Biochemist: Which surface of the target, a DUF3499 family protein from Cryobacterium, does this antibody Fv cover?

The target is MTFRPCSRVACLEPSVATLTFDYGESLAVLGPLSGRKEPHSFDLCSRHAERTRAPQGWQLMRHRLLADDPDSVR

The starting Fv is VH: QVQLLQGGAGLLKPSETLSLTCAVYGGNYTLGTASWIRQPPGKGLEWIGEIENGVPPNYNPSLESRISISVDTSKNQVFLRVRFVTAADTAVYFCSGEFLSFSPSENLIIWGQGTMVTVSS VL: DIVMTQSPLSLPVTPGEPASISCRSSQSLLRYGGLVGLVWYLQKPGQAPHLLIYLASRRASGVPGRFSGSGSGTDFTLKISRVEVEDVGVYYCMQIFQYPYTFGQGTKLEIK

Predicted starting complex, target first:
């Protein structure tokens, strides 16, 4: 598996989660690392995934399955 | 687009406390690490320290005994205090923030405009 | 502290010509997994620095394709394939591998 780095610019850690979002619903979803890099998404390391906050006026939905789980990957 | 606006006093006497503010506004974003960097006139950049909400700040050891950095997330403001200033603290002080922007989708580092701080001898 | 050393410190160029700036660290900036803790900034005259390159080789959002970064370990290079007038300013490398984060001395790029 090729490492994808955390999207945070000053971060040197590999990603473990993917954050996706929908402008129309002002919704952000944090879930397991996607199988490959998706457009309009952020990949986050464990620390940054844990500390992610949504902007004001947005909802953040967190899936508890941040581990590498084949049934959770899309 | 997210922007950082700096405020605070620019002229100090030795032994006073420097207090600077950095306000975050604009855009759909989430702030990660906020940092302070200074640049003496005509010279290079020096990292002062950084803070991420919920984590103790990290300071440059050369300044650690005299500085504090804090964040007020309810007001989207980041603060720097430097106690017991001397002429060696004369510099332009910048704040910087690392952001995930949601509109458009991108990761960013944005710097404030800088605040010139002069400590009289 | 990791010492960052840039060369040259002054770089006069003719518009349209390439430019190359070197940055050397006093110890490796390579993290396990191959990520490199090296960043490049440009400070244009009268402005705050802005990000050009991170992870040694990745262009930041909005940075023109004429900028490229390379290197791993201790030796790093920023290249501009064709210098434009708006590229003038001071270029800094910065390590983000370990605290305290440190900058190189800067390379002033100016038009001949």
């Amino acid at each position: 598996m090729t490492f994808r780095p955390c999207s945070r610019v000053a971060c040197l850690e590999p990603s473990v989660a993917t954050l996706t979002f929908d402008y129309g619903e002002s919704l952000a979803v944090l879930g397991p690392l996607s199988g490959r890099k998706e457009p309009h998404s952020f990949d986050l390391c464990s620390r940054h995934a844990e500390r992610t906050r949504a902007p004001q006026g947005w909802q953040l939905m967190r899936h508890r399955l941040l581990a590498d789980d084949p049934d959770s990957v899309r | 687009q997210v922007q950082l606006l700096q405020g605070g006093a620019g002229l100090l006497k030795p032994s006073e406390t420097l207090s600077l503010t950095c306000a975050v506004y604009g855009g759909n974003y989430t702030l990660g690490t906020a940092s302070w960097i200074r640049q003496p006139p005509g010279k290079g950049l020096e990292w002062i320290g950084e803070i991420e909400n919920g984590v103790p700040p990290n300071y440059n050891p050369s300044l650690e005994s005299r500085i504090s950095i804090s964040v007020d997330t309810s007001k989207n403001q980041v603060f720097l205090r430097v106690r017991f200033v001397t002429a060696a603290d004369t510099a332009v002080y910048f704040c910087s923030g690392e952001f995930l922007s949601f509109s458009p989708s991108e990761n960013l580092i944005i710097w404030g405009q800088g605040t010139m701080v002069t400590v009289s001898s | 502290d990791i010492v960052m050393t840039q060369s040259p410190l002054s770089l006069p160029v003719t518009p349209g010509e390439p430019a190359s700036i070197s940055c050397r660290s006093s110890q490796s900036l390579l993290r396990y997994g191959g990520l490199v803790g090296l960043v490049w900034y440009l400070q244009k005259p009268g402005q705050a620095p802005h990000l050009l390159i991170y992870l040694a080789s990745r262009r930041a959002s909005g940075v023109p394709g004429r900028f490229s970064g390379s290197g791993s370990g201790t030796d790093f290079t920023l290249k501009i394939s064709r210098v434009e007038v708006e590229d003038v300013g001071v270029y800094y490398c910065m390590q983000i591998f370990q605290y305290p984060y440190t900058f190189g001395q800067g390379t002033k790029l100016e038009i001949k």

Structural biologist: It covers the loop from Pro5 to Glu13, a hydrophobic patch including Phe21, Phe42, Pro55 and Trp58, and a basic edge around Arg47. Every structure and outcome here is a model's prediction, with nothing measured experimentally. H: and L: mark the binder's heavy and light chains, each numbered sequentially; unprefixed residues are the target's.

Biochemist: Take H:Tyr29Leu + H:Gly32Arg, in CDR-H1. The original residues only graze Pro55 and Arg8, respectively.

Structural biologist: That comes out far behind the starting design in the prediction, with no reliable binding pose. An arginine near Arg8 might be repelled, but losing the tyrosine could also matter.

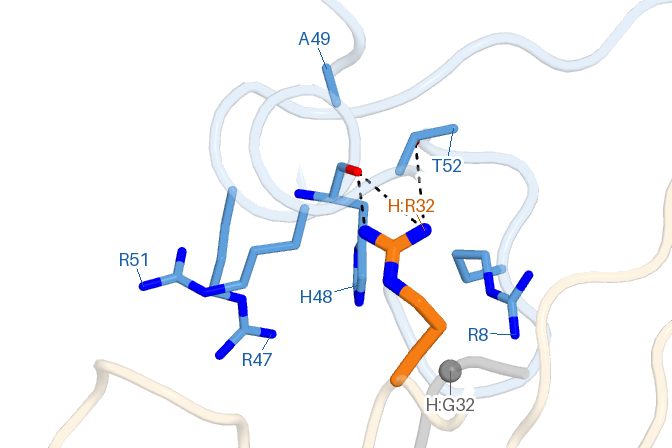
H:Gly32Arg near Arg8, Arg47, His48 and Arg51, with the old residue gray, the new one orange and the target blue. Each close-up shows one of several predicted models, with close polar atoms joined by dashes; some don't hold up in repeat predictions, and the text doesn't count them.

Biochemist: And L:Arg31Trp + L:Gly37Val, in CDR-L1? The arginine rests on Leu12 and pairs with Glu13, while the glycine brushes Leu12.

Structural biologist: This variant falls behind, and its placement is too uncertain to read contacts. Two larger side chains may crowd the loop.

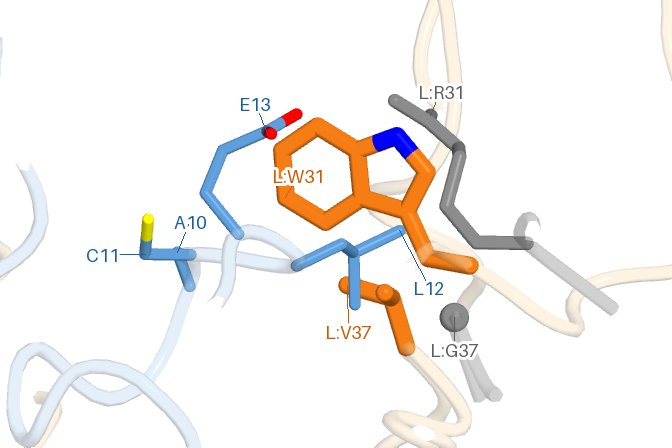
L:Arg31Trp + L:Gly37Val laid onto the earlier pose, beside Leu12 and Glu13.

Biochemist: What about H:Glu98Asp + L:Phe97Leu? The CDR-H3 glutamate forms a salt bridge with Arg8 and hydrogen bonds to the Val9 and Ala10 backbone. The CDR-L3 phenylalanine hardly reaches Leu12.

Structural biologist: It comes out far ahead in the prediction and becomes the incumbent, the design that further mutations build on. Aspartate keeps the salt bridge but drops those bonds to Val9 and Ala10, and the leucine stays marginal. H:Asn28 now meets Pro55, and H:Thr73 meets Arg53. The shorter acid may let the heavy chain settle closer, though either mutation could be responsible.

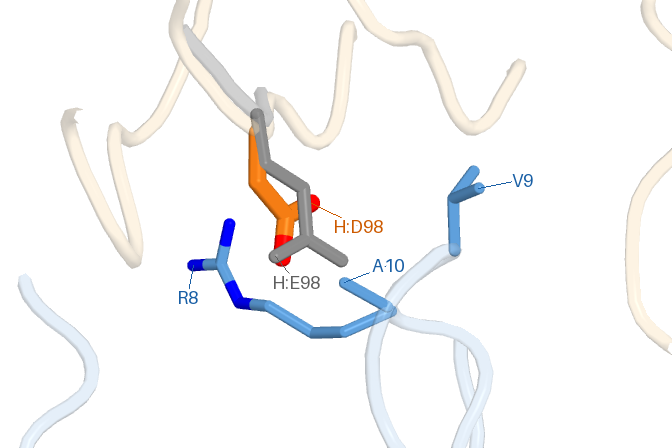
H:Glu98Asp beside Arg8, Val9 and Ala10.

Biochemist: How does H:Gly32Leu + L:Leu35Phe fare? The glycine skims Arg8, and the CDR-L1 leucine lies against Phe3, Pro5 and Leu12.

Structural biologist: The prediction puts it far behind. The new leucine reaches Arg8 and His48, and phenylalanine adds Arg4, Glu13 and Pro14, but H:Asn28 loses its Pro55 contact and its hydrogen bond to Trp58. Extra bulk may shift the binder.

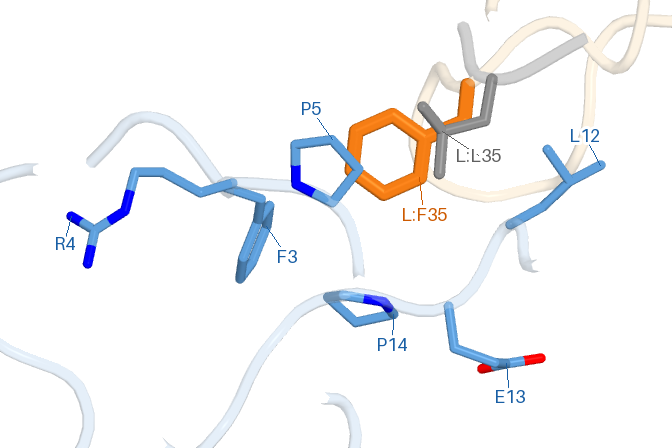
L:Leu35Phe among Phe3, Pro5, Leu12 and Pro14.

Biochemist: Consider H:Asn107Pro + L:Arg31Ser + L:Gly33His. The CDR-H3 asparagine bonds to the Ser7 backbone and touches Val9, the arginine holds Leu12 and Glu13, and the glycine grazes Phe3.

Structural biologist: This comes out ahead and is the new incumbent. Proline keeps Val9, serine keeps Leu12, and histidine settles against Phe3 and Pro14. That added surface, or a stiffer CDR-H3, may outweigh the lost hydrogen bond and salt bridge.

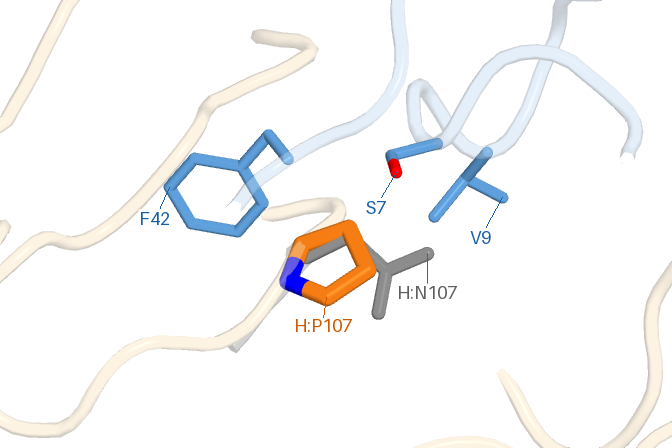
H:Asn107Pro with Ser7, Val9 and Phe42.

Biochemist: And H:Ser103Val + L:Val36Asn + L:Leu97Arg? The serine just reaches Tyr23, and the other two just reach Leu12.

Structural biologist: It comes out about level, so the incumbent stays. Valine engages Tyr23 and Trp58 while H:Asn28 leaves Pro55 and Trp58, perhaps an even trade. Both light-chain positions remain peripheral.

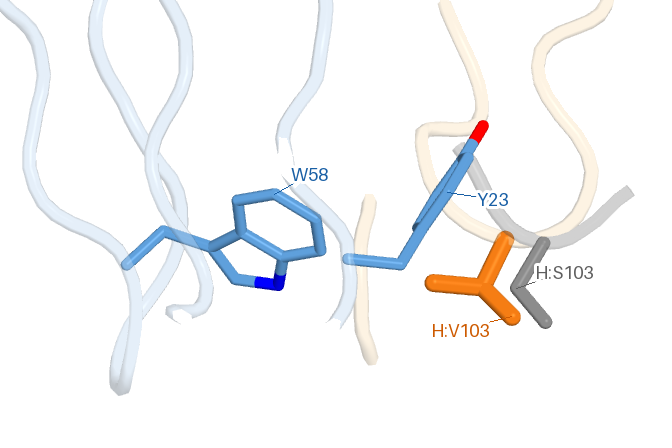
H:Ser103Val beside Tyr23 and Trp58.

Biochemist: What of H:Asp98Phe + H:Phe102Asn + L:Leu35Asn? The aspartate pairs with Arg8, the phenylalanine sits in the hydrophobic patch, and the leucine covers Phe3, Pro5, Leu12 and their neighbours.

Structural biologist: Far behind in the prediction, without a dependable pose. Removing a charge partner and making two hydrophobic contacts polar probably costs too much, though the effects can't be separated.

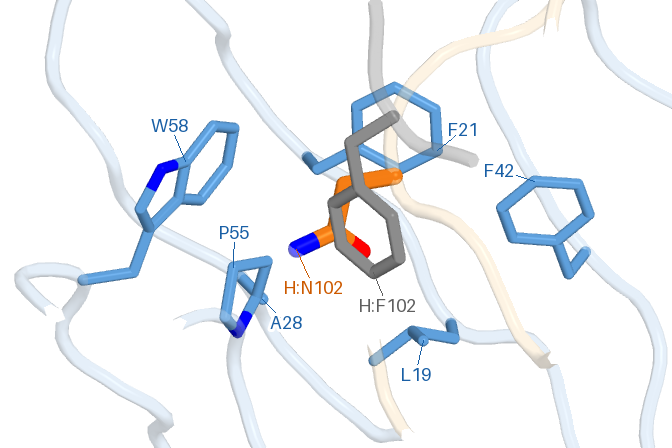
H:Phe102Asn laid onto the earlier pose, among Phe21, Phe42, Pro55 and Trp58.

Biochemist: How about H:Asn28Gly + L:Ser31His + L:Leu35Tyr? The asparagine touches Pro55 and bonds to Trp58, the serine meets Leu12, and the leucine spans Met1, Phe3, Pro5, Leu12 and Glu13.

Structural biologist: That one comes out behind. Glycine only brushes Pro55, histidine keeps Leu12, and tyrosine gains Pro14 but gives up Met1, Phe3 and Glu13. Thinner packing by both chains is a plausible cause.

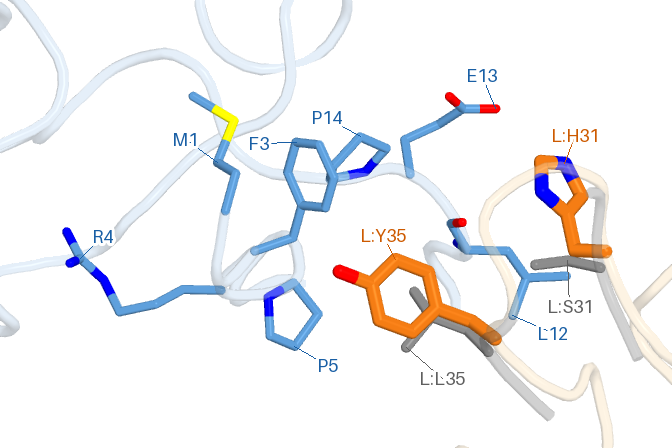
L:Ser31His + L:Leu35Tyr near Phe3, Pro5, Leu12 and Pro14.

Biochemist: Take H:Leu100Pro + H:Ser101Phe + H:Leu108Pro, all in CDR-H3. H:Leu100 presses on Arg8 and Phe42; the others graze Phe42 and Val9, respectively.

Structural biologist: It lands far behind. Neither proline keeps a consistent contact, and although phenylalanine finds Phe21, H:Asn28 loses Pro55 and Trp58. Proline restricts the backbone, so these two may distort the loop.

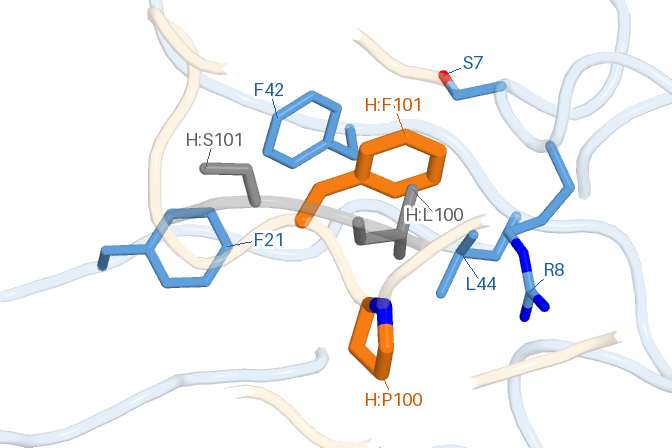
H:Leu100Pro + H:Ser101Phe near Arg8, Phe21 and Phe42.

Biochemist: And H:Thr30Ile + H:Glu106Ser? The threonine lightly touches Arg8, Thr52 and Arg53, and the glutamate skims Phe42.

Structural biologist: The prediction is roughly a tie, leaving the incumbent in place. Isoleucine meets Pro55 and bonds to Arg8 through its backbone, while serine remains marginal. Contacts lost elsewhere, with Leu19, Phe21 and Pro55, may cancel the gain.

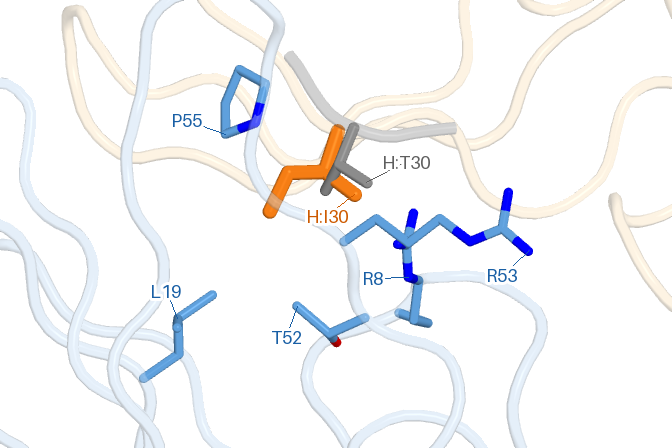
H:Thr30Ile with Arg8, Thr52, Arg53 and Pro55.

Biochemist: What about H:Asn28Val + H:Ser103Glu? The asparagine lies on Pro55 and Trp58, hydrogen bonding to the latter, and the serine brushes Tyr23.

Structural biologist: It comes out ahead in the prediction and takes over as incumbent. Valine keeps both contacts without the hydrogen bond, glutamate rests against Tyr23, and H:Asp98 gains a bond to the Ala10 backbone. A nonpolar side chain may suit the Pro55 and Trp58 rings, but the longer reach to Tyr23 could matter as much.

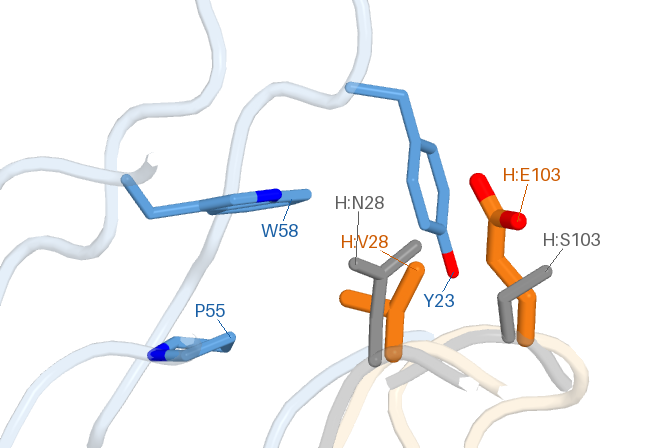
H:Asn28Val + H:Ser103Glu with Tyr23, Pro55 and Trp58.

Biochemist: Consider H:Tyr29Ile + H:Leu100Phe. The tyrosine hardly meets Pro55, and the leucine sits against Arg8 and Phe42.

Structural biologist: This variant trails far behind. Isoleucine has no lasting contact. Phenylalanine adds Leu19 and Phe21, but H:Phe102 loses Phe42 and H:Val28 loses Trp58. The larger ring may displace its neighbours, or the tyrosine may have supported CDR-H1.

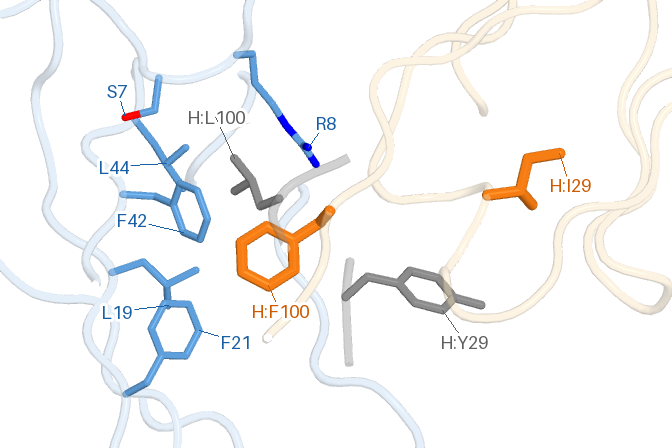
H:Tyr29Ile + H:Leu100Phe with Arg8, Leu19, Phe21 and Phe42.

Biochemist: And H:Thr30Ile + H:Gly32Leu? In this incumbent, the threonine bonds to the Arg53 backbone and the glycine grazes Arg8.

Structural biologist: About level, so neither is kept. Isoleucine meets Thr52 and Pro55, and leucine meets Arg8, while H:Asp98 and H:Leu100 lose some hold on Arg8. Since H:Gly32Leu is tolerated here, its earlier partner L:Leu35Phe looks the likelier cause of that setback, although the backgrounds differ.

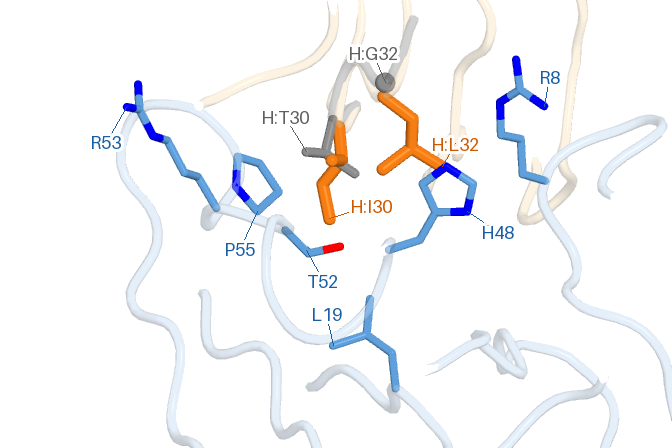
H:Thr30Ile + H:Gly32Leu near Arg8, Thr52, Arg53 and Pro55.

Biochemist: How does H:Gly32Asn + H:Ser101His + L:Leu35Val do? The first two skim Arg8 and Phe42, and the leucine covers Phe3, Pro5, Leu12 and Glu13.

Structural biologist: In the prediction it comes out far behind. Asparagine touches Arg8 and bonds to His48, histidine stays marginal, and valine loses Pro5 and Glu13. H:Asp98 also loses its salt bridge to Arg8, which may be the larger cost.

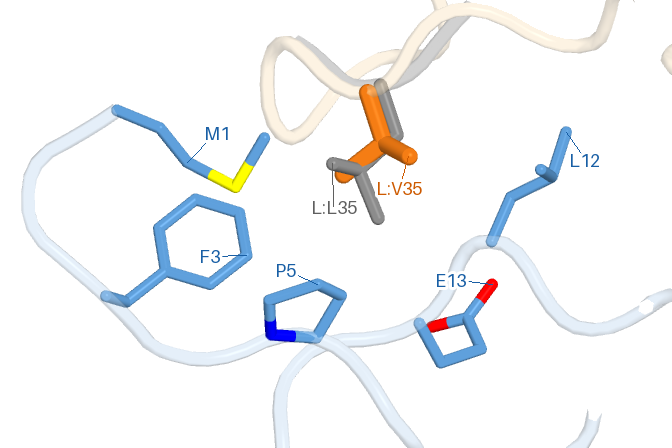
L:Leu35Val beside Phe3, Pro5, Leu12 and Glu13.

Biochemist: What of H:Asp98Ser + L:Leu35Val? The aspartate holds Arg8 and the Ala10 backbone, and the leucine has those same partners.

Structural biologist: Again far behind. Serine retains only the backbone hydrogen bond to Arg8, and valine reaches Met1 but misses Pro5 and Glu13. Both variants with this valine lack the salt bridge too, so either loss could be responsible.

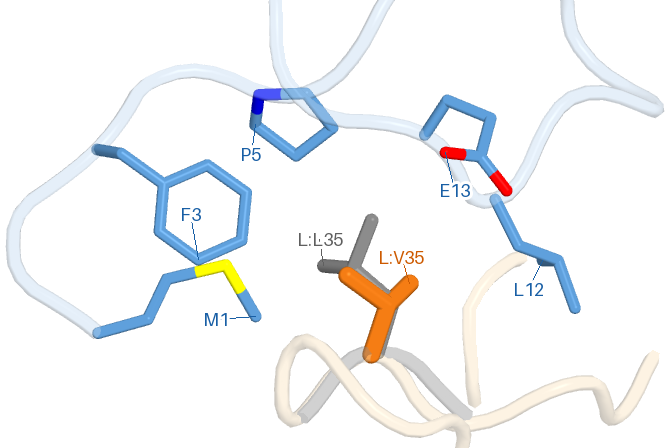
L:Leu35Val with Met1, Phe3, Pro5 and Leu12.

Biochemist: Take H:Leu100Tyr + L:His33Phe + L:Leu55Tyr. H:Leu100 contacts Arg8 and Phe42, the histidine contacts Phe3 and Pro14, and the CDR-L2 leucine brushes Pro5, Cys11 and Leu12.

Structural biologist: The prediction leaves it far behind. H:Tyr100 adds Leu44, L:Phe33 adds Glu13, and L:Tyr55 lies along the target loop, bonding to the Cys11 backbone. Yet H:Asp98 loses hydrogen bonds to Arg8 and Ala10, suggesting that the bigger rings disturb the central fit.

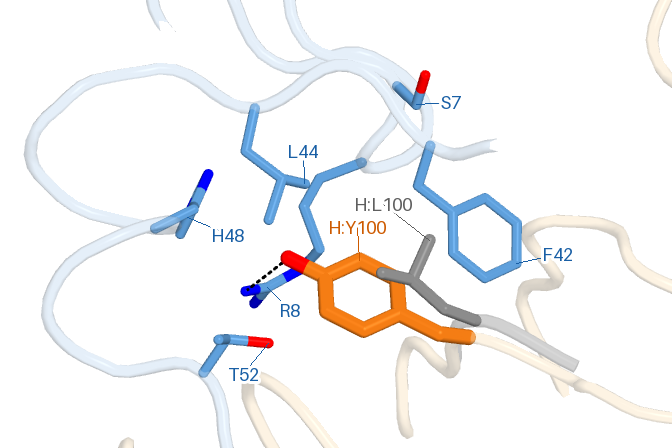
H:Leu100Tyr among Arg8, Phe42 and Leu44.

Biochemist: And H:Phe99Glu + H:Leu100Asn? The phenylalanine only grazes Arg8, while the leucine leans on Arg8 and Phe42.

Structural biologist: It comes out far behind. Glutamate forms no salt bridge with Arg8, and asparagine merely skims Arg8, Leu19 and Phe42. Lost hydrophobic packing probably contributes, and the phenylalanine may have helped shape the loop.

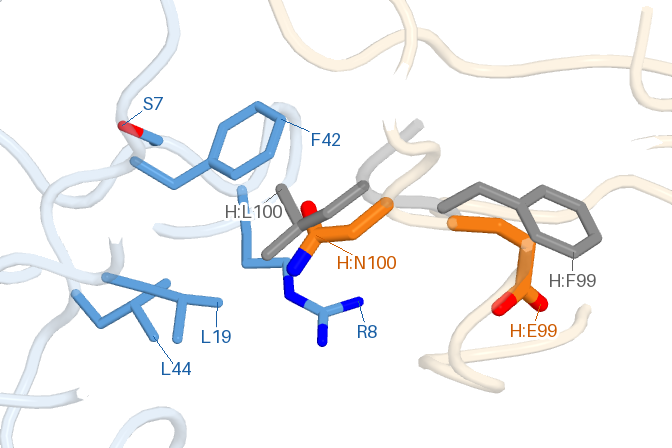
H:Phe99Glu + H:Leu100Asn near Arg8, Leu19 and Phe42.

Biochemist: What about H:Asn53Leu + L:Gly37Ser? The CDR-H2 asparagine just reaches the target's Arg53, and the glycine just reaches Leu12.

Structural biologist: Behind in the prediction. Both new side chains make fuller contact with those partners, but H:Asp98 loses its Ala10 bond and L:Leu51 leaves Val9. Both variants replacing L:Gly37 fall behind, so space there may be tight, though neither isolates it.

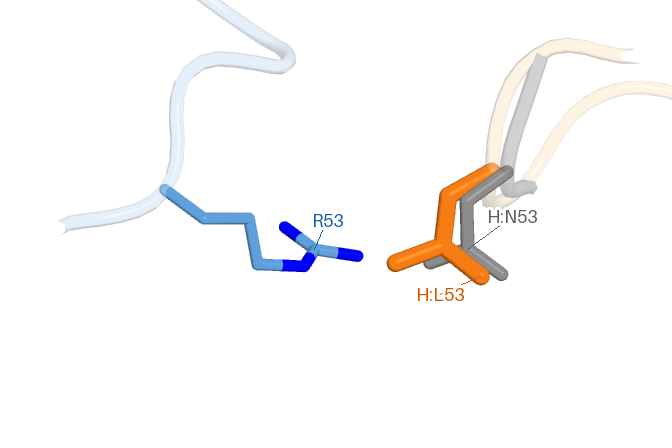
H:Asn53Leu beside the target's Arg53.

Biochemist: Which design is best overall?

Structural biologist: The one carrying H:Asn28Val + H:Glu98Asp + H:Ser103Glu + H:Asn107Pro + L:Arg31Ser + L:Gly33His + L:Phe97Leu. It comes out far ahead of the start in the prediction, with a confidently modelled interface.

Its sequence is VH: QVQLLQGGAGLLKPSETLSLTCAVYGGVYTLGTASWIRQPPGKGLEWIGEIENGVPPNYNPSLESRISISVDTSKNQVFLRVRFVTAADTAVYFCSGDFLSFEPSEPLIIWGQGTMVTVSS VL: DIVMTQSPLSLPVTPGEPASISCRSSQSLLSYHGLVGLVWYLQKPGQAPHLLIYLASRRASGVPGRFSGSGSGTDFTLKISRVEVEDVGVYYCMQILQYPYTFGQGTKLEIK

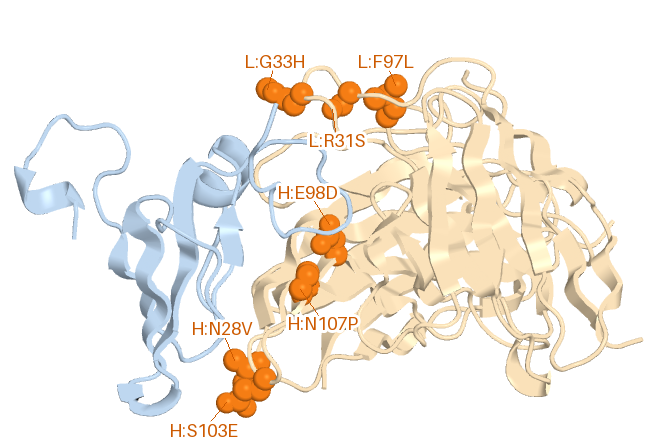
The whole final complex, with the target pale blue, the binder pale orange and side chains that differ from the start as orange spheres.

Biochemist: So what does this target want from a binder?

Structural biologist: The predictions favor a short acid, H:Asp98, paired with Arg8, and a medium-sized aliphatic residue, H:Leu100, against Arg8 and Phe42. The aromatic H:Phe102 fills the hydrophobic patch, flanked by the small nonpolar H:Val28 on Pro55 and Trp58 and the longer H:Glu103 on Tyr23. The acidic H:Glu52 meets Arg47 and Arg51, though no variant tests it. On the light chain, they favor L:Leu35 across Phe3, Pro5 and Leu12, with the L:His33 ring on Phe3 and Pro14.

Because the mutations come in groups, each preference is an inference. Still, the predictions argue against removing the acid facing Arg8, making the hydrophobic anchors polar, resizing H:Leu100 or L:Leu35, or replacing H:Tyr29 or L:Gly37. They favor preserving the central fit over adding bulky rings, whose new contacts often come at the expense of existing ones.